# A nanobody against an HPF/RaiA family protein

The target was an HPF/RaiA family ribosome-associated protein from a Planctomycetota bacterium.

Target sequence: MQENTMDIRIITRHLERTQELVDLATRRAGFAFARFDALVRGLEIRLDDTNGPRGGQGIACLARVHLANGGSMLVEASASSPEEGIARSISRLSGRVRRLATRRHEH

Starting nanobody, numbered sequentially like the target: QVQLVESGGGLVQPGGRLRLSCAASGFTSTNVIMQWYRQSPGTERELVAAISLKYGDTDYGDSVKGRFTISRDNAKTTVYLEMNSLKPEDTATYYCSAFINFRNYWGRGTQVTVSS

Predicted structure:
């Protein structure tokens, strides 16, 4: 079946965009969003290593979920690694999508 | 086309066990989340368990943790749900799902009834 085929997009600055990061984001999105398939159509994640090798919370993560109605939701997170940034941003987006789904299905 | 066929449902006494199977076909991607959902009349569909076909990591609904186990056989493209210590509250239609490219594909469901 072919409807909305938007893929997960990972965009990186000051760090390498690896297949491992893409696979992680796809897997995390699946665990987070699969139950909301009527509402969610895609995910875009932007990662920027703002501190380089200094450590700490130097990864900036901006994540956007695209909704079936044409809208989107955006979250930002800081993290010590790209993997953590992906996990945090997807978790926050998942919470927002869950709240939206609850309001649409009341009754 | 994606096809998902559940089997293994039935009637079982409280404390019993069942094993559900979901045979999957019709996709070439390996980055797929396979899932079990359940639904009782008058309730919303709830996630029971999920597994990554590519990586094997899992997730479970809180009400089934420690009692249910999801597993995969990638050679057969089949996932299983081992259900132990079954309770009347586990009575539901159980659905297999494949999550691919932000789309769920669903099986027809198999009934599990836990009753004395």

All structures and binding effects described here were computed, and none was measured.

## CDR1 and the target helix

The first mutant changed the binder's Ile33 to Leu. The isoleucine lay against Arg27, Gly30 and Phe31 on a target helix. The mutant ranked higher than the starting design and became the best design so far. Leucine kept Gly30 and Phe31 but left Arg27. Its branch point, farther from the backbone, may have suited the shallow surface over the glycine.

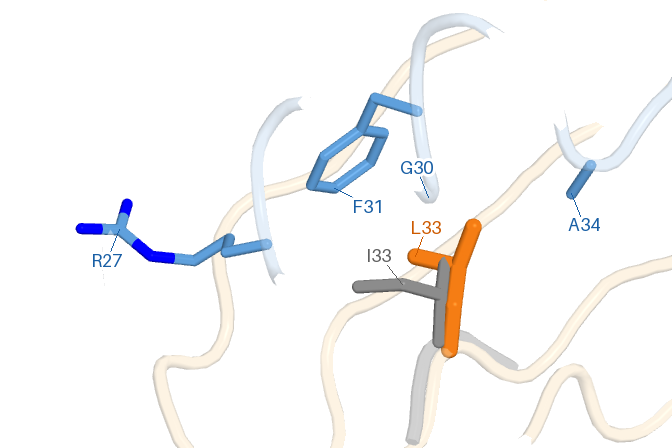
Ile33 to Leu near target Arg27, Gly30, Phe31 and Ala34, with the old side chain gray, the new one orange and target residues blue. These views use one predicted model apiece and draw its polar contacts as dashes; the text counts only contacts that most of the models share.

Next came Leu33 to Met, replacing the side chain that covered target Gly30 and Phe31. Binding was predicted to be much weaker, so leucine stayed. Methionine reached Arg27 as well, but binder Asn31 and Glu44 lost touch with target Thr26 and His105, respectively. A longer, more flexible chain perhaps seated the binder less well.

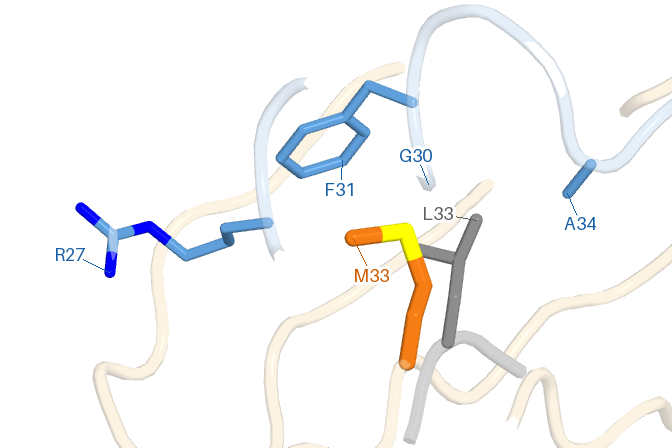
Leu33 to Met beside target Arg27, Gly30, Phe31 and Ala34.

## CDR3 and its neighbours

Binder Phe99, which rested on target Gly30 and Ala34, was changed to His. This mutant was far less likely to bind, by the model, and was dropped. It could not be placed reliably on the target. A smaller, more polar ring was probably a poor cover for that nonpolar patch.

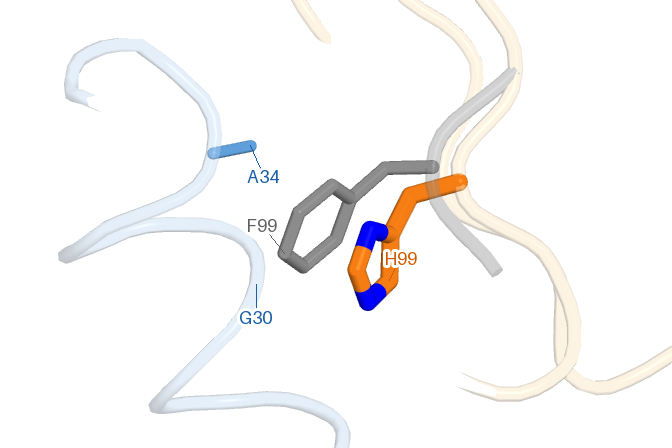
Phe99 to His, laid onto the earlier pose, with target Gly30 and Ala34.

One mutant combined Tyr55 to Glu, Phe99 to Thr, Asn101 to Tyr and Asn104 to His. On the target, Tyr55 had touched Arg27, Phe99 had covered Gly30 and Ala34, and Asn101 had met Asp7, while Asn104 hydrogen-bonded to Asp37 and the Ala34 backbone. The combination ranked far below the best design so far, and no dependable pose emerged. Removing aromatic packing and hydrogen bonds together may have cost too much, but no single substitution could be blamed.

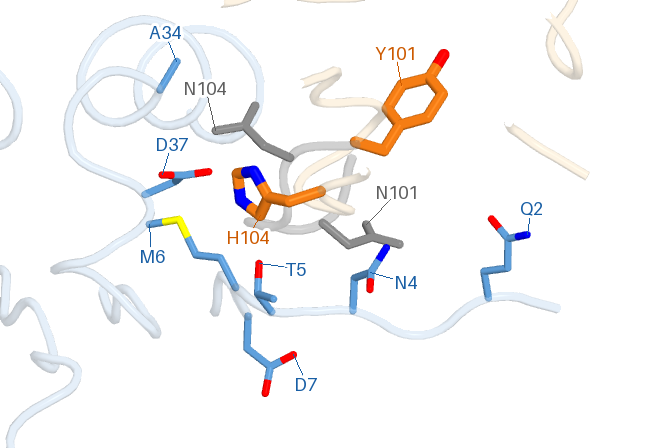
Asn104 to His and Asn101 to Tyr, with target Gln2, Asn4 to Asp7, Ala34 and Asp37.

Another combined Asn31 to Leu, Leu33 to Phe, Phe99 to Tyr and Phe102 to Arg. Binder Asn31 had touched target Thr26, and Leu33 and Phe99 had covered the helix around Gly30. Phe102 had nestled among target residues including Ile8, Ala29, Phe33, Val40 and Leu43. The mutant was predicted to bind far more weakly and was discarded.

The pose shifted, and Leu31 found no stable partner. Phe33 lay on the helix, Tyr99 and Arg102 hydrogen-bonded to the backbone of target Met6, and Arg102 formed a salt bridge with target Asp7. These polar contacts may not have repaid the lost burial of Phe102, although the effects could not be separated.

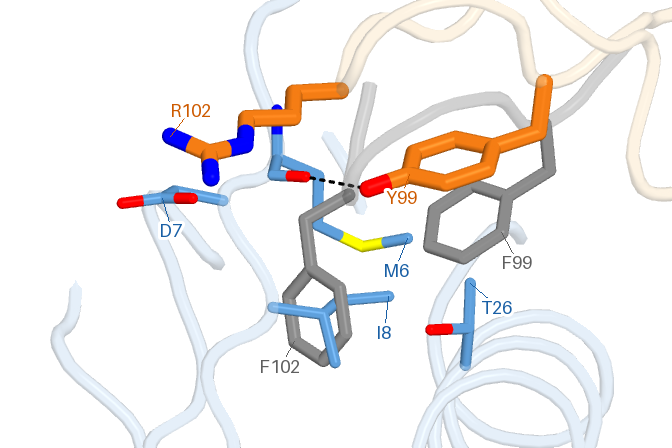
Phe102 to Arg and Phe99 to Tyr, with the old binder laid onto the new pose near target Met6, Asp7, Ile8 and Thr26.

Thr30 to Ser, Gln35 to Tyr, Phe99 to Tyr and Asn104 to Tyr were then made together. Binder Thr30 had no lasting contact, and Gln35 only grazed target Ala34 and Arg35. Phe99 still lay on target Gly30 and Ala34, and Asn104 bonded to Ala34 and Asp37. This mutant ranked higher, and all four substitutions were carried forward.

The binder moved into a new pose. Tyr35 hydrogen-bonded to the backbone of target Gly30 and leaned on Ala34. Tyr99 bonded to the backbone of target Met6 and packed against Met6 and Ile8. Tyr104 paired its backbone with that of target Asn4 and lay over Asn4 and Thr5, while Ser30 remained without a steady partner. Gripping both the helix and the N-terminal segment plausibly explained the gain, which belonged to the set as a whole.

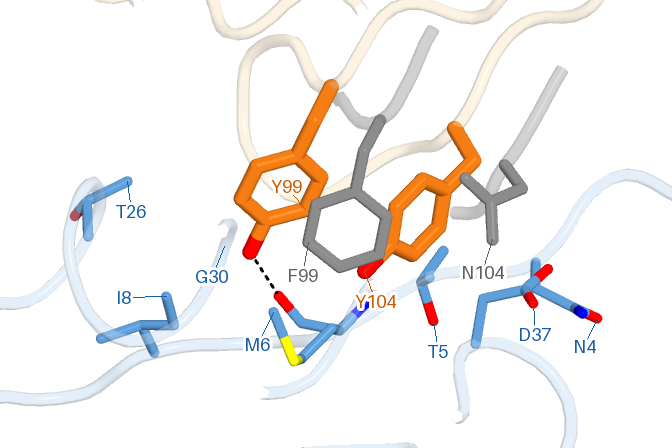
Asn104 to Tyr and Phe99 to Tyr, with target Asn4, Thr5, Met6, Ile8, Thr26, Gly30 and Asp37.

## CDR1 and CDR2 along the helix

Changing binder Tyr35 to Gln reversed the substitution whose ring touched target Ala34 and bonded to the Gly30 backbone. The mutant was less likely to bind, by the model, so tyrosine was kept. Glutamine touched Phe31 instead, and the framework contacts rearranged, with binder Arg45 losing its salt bridge to target Asp37. This isolated a contribution from Tyr35, probably through its reach to the helix backbone.

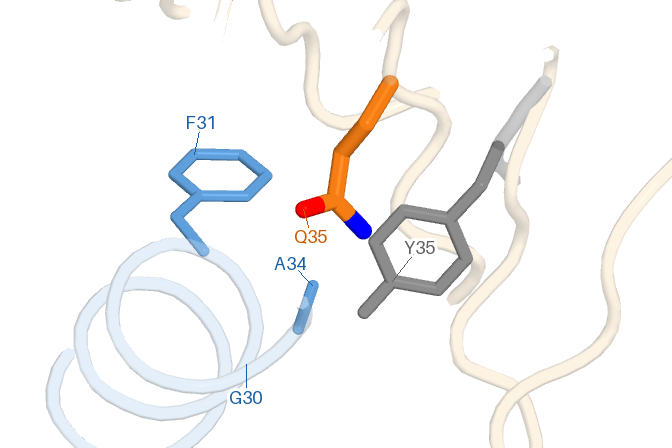
Tyr35 to Gln beside target Gly30, Phe31 and Ala34.

Leu33 to Asp replaced a binder residue that now touched target Arg27, Gly30 and Phe31. The mutant ranked far lower and had no trustworthy pose. Although Arg27 offered an opposite charge nearby, burying a carboxylate against glycine and phenylalanine was probably too costly.

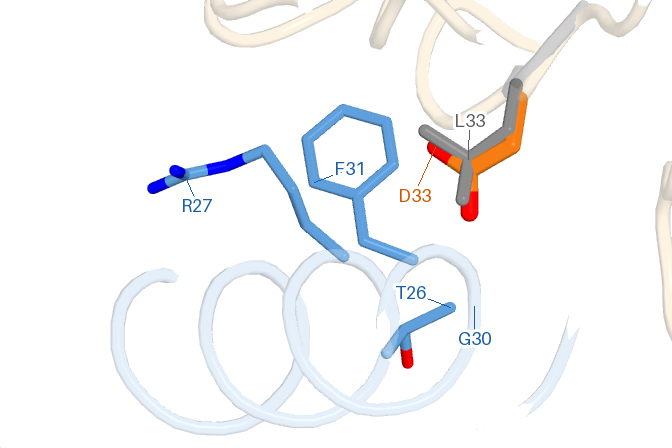
Leu33 to Asp, laid onto the earlier pose, with target Thr26, Arg27, Gly30 and Phe31.

In CDR2, Ser52 to Ile altered a small residue touching target Arg27. Predicted binding was about the same, and serine stayed. Isoleucine added contact with target Phe31, but binder Asn31 and Lys54 lost their polar links to target Asp23. The gains and losses may have cancelled.

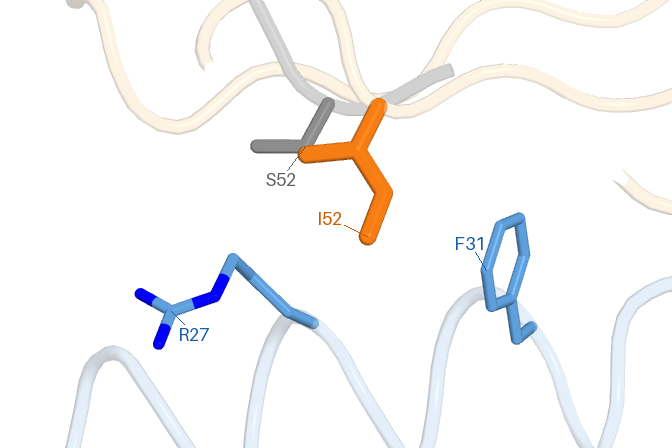
Ser52 to Ile beside target Arg27 and Phe31.

Ser52 to Tyr replaced the same contact with target Arg27. This mutant was predicted to bind more tightly and became the best design so far. The ring lay against both Arg27 and Phe31, and binder Asn31 regained target Thr26, although the salt bridge from Lys54 to target Asp23 was lost. A flat aromatic face can stack with both arginine and phenylalanine, which may explain its advantage over isoleucine.

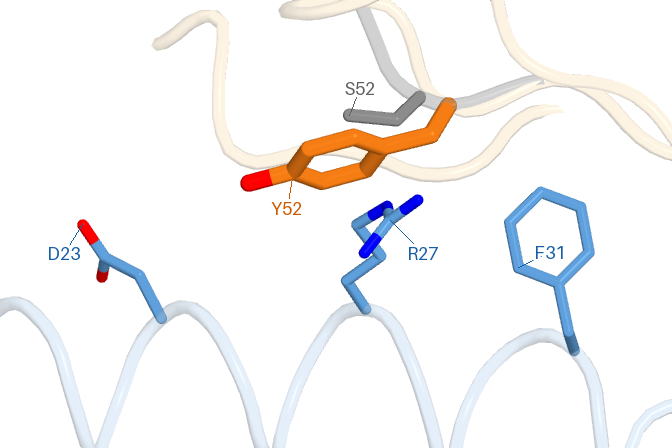
Ser52 to Tyr with target Asp23, Arg27 and Phe31.

The next mutant carried Asn31 to Trp, Ile51 to Tyr, Asp57 to Thr and Thr58 to Asn. Binder Asn31 had hydrogen-bonded to target Asp23 and touched Thr26. Asp57 had paired with target Arg27 and touched Phe31, which Ile51 and Thr58 only brushed. The mutant was much less likely to bind, by the model, and lacked a reliable pose. Lost polar pairings or added bulk could each have been responsible.

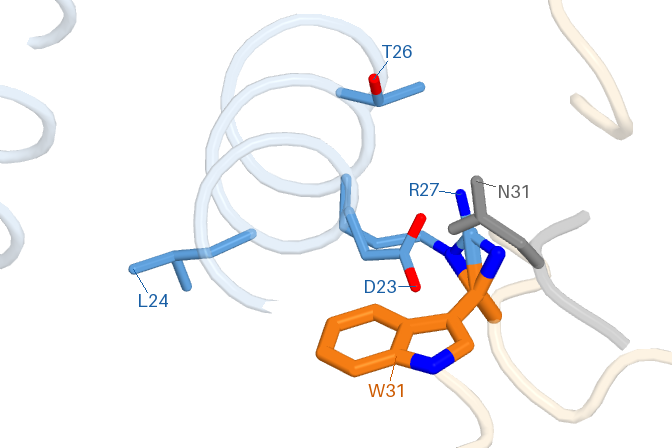
Asn31 to Trp near target Asp23, Leu24, Thr26 and Arg27.

Leu33 to Ser shortened the binder side chain lying on target Gly30 and Phe31. It ranked far below the best design so far, with no convincing placement. Serine carried no charge, so this result suggested that the site needed nonpolar bulk as well as neutrality.

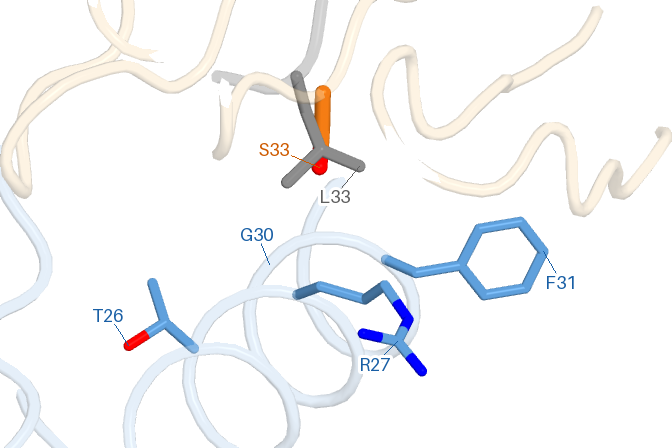
Leu33 to Ser with target Thr26, Arg27, Gly30 and Phe31.

Tyr35 to Asn removed the binder ring that covered target Gly30 and Ala34 and bonded to the Gly30 backbone. Much weaker binding was predicted, and tyrosine remained. Asparagine made only glancing contact with Ala34. Shorter even than glutamine, it apparently could supply neither the packing nor the hydrogen bond.

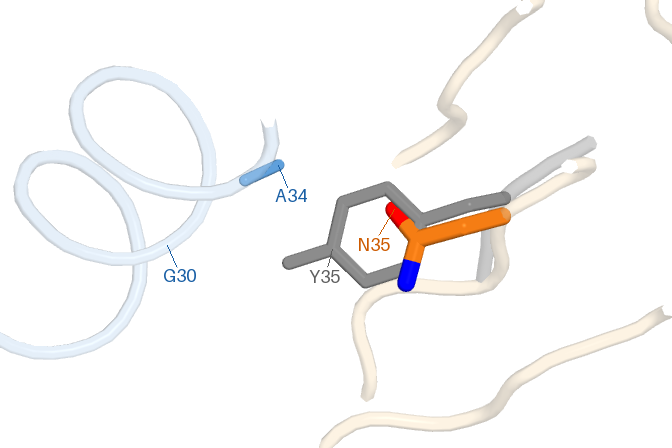
Tyr35 to Asn beside target Gly30 and Ala34.

## The N-terminal segment and the helix face

Leu33 to Ile, Tyr99 to Phe, Phe102 to Arg and Tyr104 to Asn were combined. Leu33 had covered target Gly30 and Phe31. The three CDR3 residues had packed along target Asn4 to Ile8, with Tyr99 and Phe102 bonding to the Met6 backbone and Tyr104 to that of Asn4. The mutant ranked far lower and was set aside.

Ile33 touched target Arg27 and Gly30 but not Phe31. Phe99 still packed but had no hydroxyl to offer Met6, Arg102 kept only Ile8, and Asn104 held only Asn4. A looser grip on the N-terminal segment was a likely cause, though the share of each substitution was unknown.

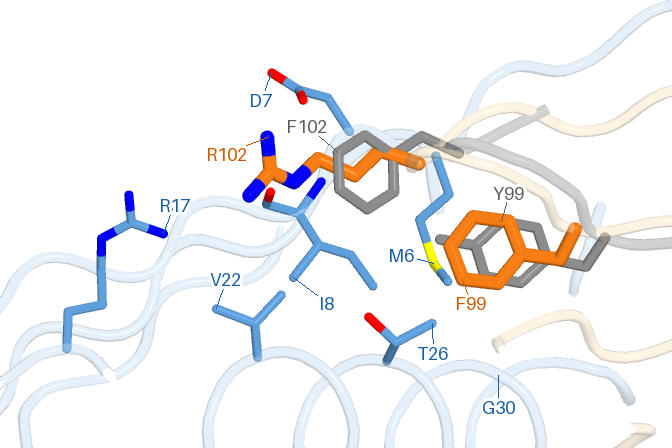
Phe102 to Arg and Tyr99 to Phe, with target Met6, Asp7, Ile8, Arg17, Val22, Thr26 and Gly30.

Binder Tyr52, lying against target Arg27 and Phe31, was changed to Lys. By the model, this mutant was far less likely to bind, and its pose could not be settled. Lysine probably brought a repelling charge close to Arg27 while giving up the ring's packing.

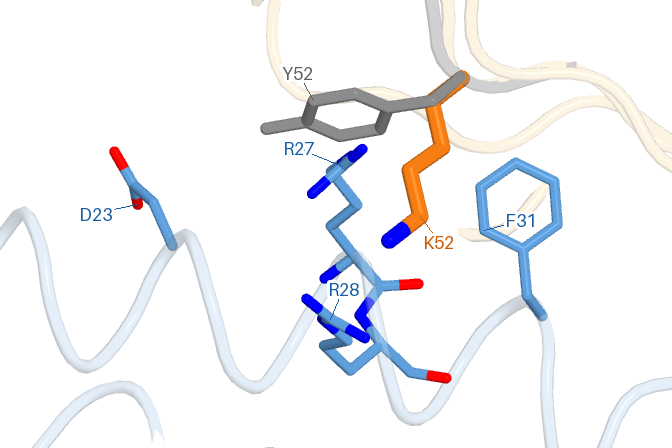
Tyr52 to Lys, laid onto the earlier pose, with target Asp23, Arg27, Arg28 and Phe31.

Tyr52 to Leu put an aliphatic chain in place of the ring on target Arg27 and Phe31. It ranked lower, so tyrosine stayed. Leucine touched both residues, but binder Asp57 lost its salt bridge to Arg27, and binder Asn31 no longer packed against target Asp23 and Thr26. As with isoleucine, nonpolar contact seemed an incomplete substitute for an aromatic face.

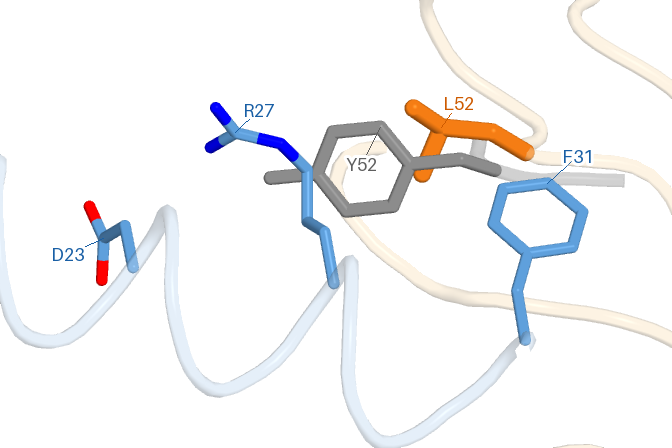
Tyr52 to Leu with target Asp23, Arg27 and Phe31.

Asp57 to Tyr replaced the binder carboxylate that paired with target Arg27 and touched Phe31. The mutant was predicted to bind more weakly and was not kept. The ring packed against both residues, but the salt bridge was gone and some CDR1 packing lapsed. With Tyr52 already beside the arginine, a countercharge was probably worth more than another ring.

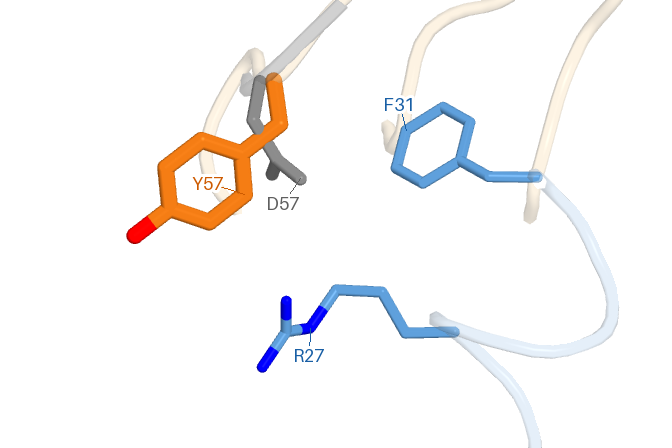
Asp57 to Tyr beside target Arg27 and Phe31.

Tyr104 to Thr shrank a binder residue that paired backbones with target Asn4 and packed against Asn4, Thr5, Met6 and Asp37. It ranked below the best design so far. Threonine only touched Asn4, and the backbone bond from binder Phe102 to target Met6 also disappeared. The large ring may have held the segment in position for backbone pairing.

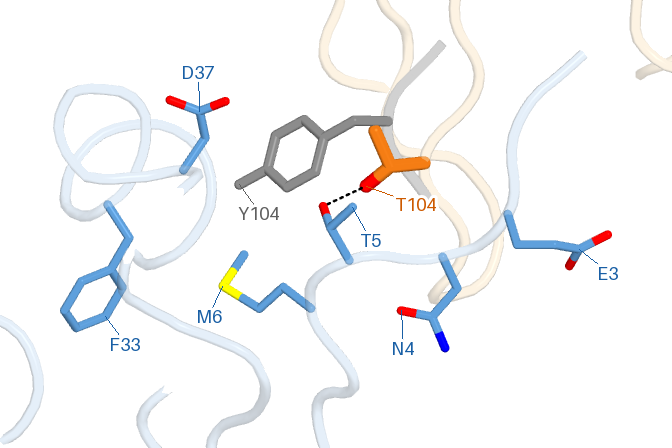
Tyr104 to Thr with target Glu3 to Met6, Phe33 and Asp37.

## What the target wants from a binder

The best design overall carried Thr30 to Ser, Ile33 to Leu, Gln35 to Tyr, Ser52 to Tyr, Phe99 to Tyr and Asn104 to Tyr. It ranked far higher than the start, and its interface was predicted with confidence.

Final sequence: QVQLVESGGGLVQPGGRLRLSCAASGFTSSNVLMYWYRQSPGTERELVAAIYLKYGDTDYGDSVKGRFTISRDNAKTTVYLEMNSLKPEDTATYYCSAYINFRYYWGRGTQVTVSS

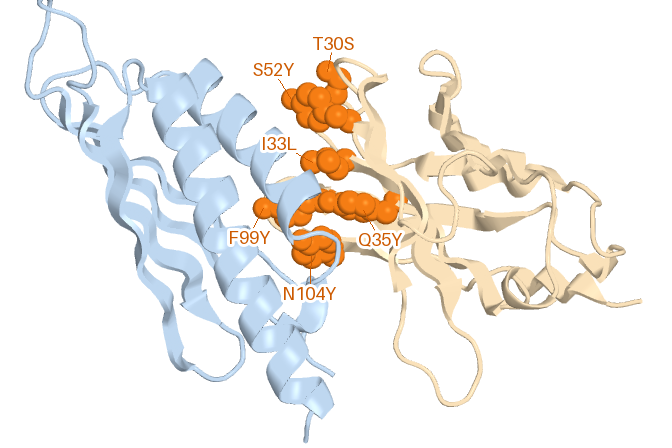
The final complex, with the target pale blue, the binder pale orange and side chains that differ from the start as orange spheres.

On the target helix, the predictions favored shaped nonpolar cover with a few well-placed polar groups. Binder position 33 did best as leucine over target Gly30 and Phe31, and position 35 as tyrosine reaching the Gly30 backbone. Target Arg27 was best served by an aromatic ring at binder position 52 and an aspartate at 57. Binder Asn31 bonded to target Asp23, and framework residues met target Ala34, Arg35 and Asp37, but these contacts were not tested singly.

Along the target's N-terminal segment, the predictions favored aromatic CDR3 residues combined with backbone hydrogen bonds, as supplied by Tyr99, Phe102 and Tyr104. Of these, only Tyr104 was tested alone in the final pose.

The predictions disfavored methionine, serine or aspartate at binder position 33, amides at 35, lysine or leucine in place of Tyr52, a ring in place of Asp57, and threonine at 104. Histidine at 99 fared poorly in the earlier pose, as did both combinations carrying arginine at 102.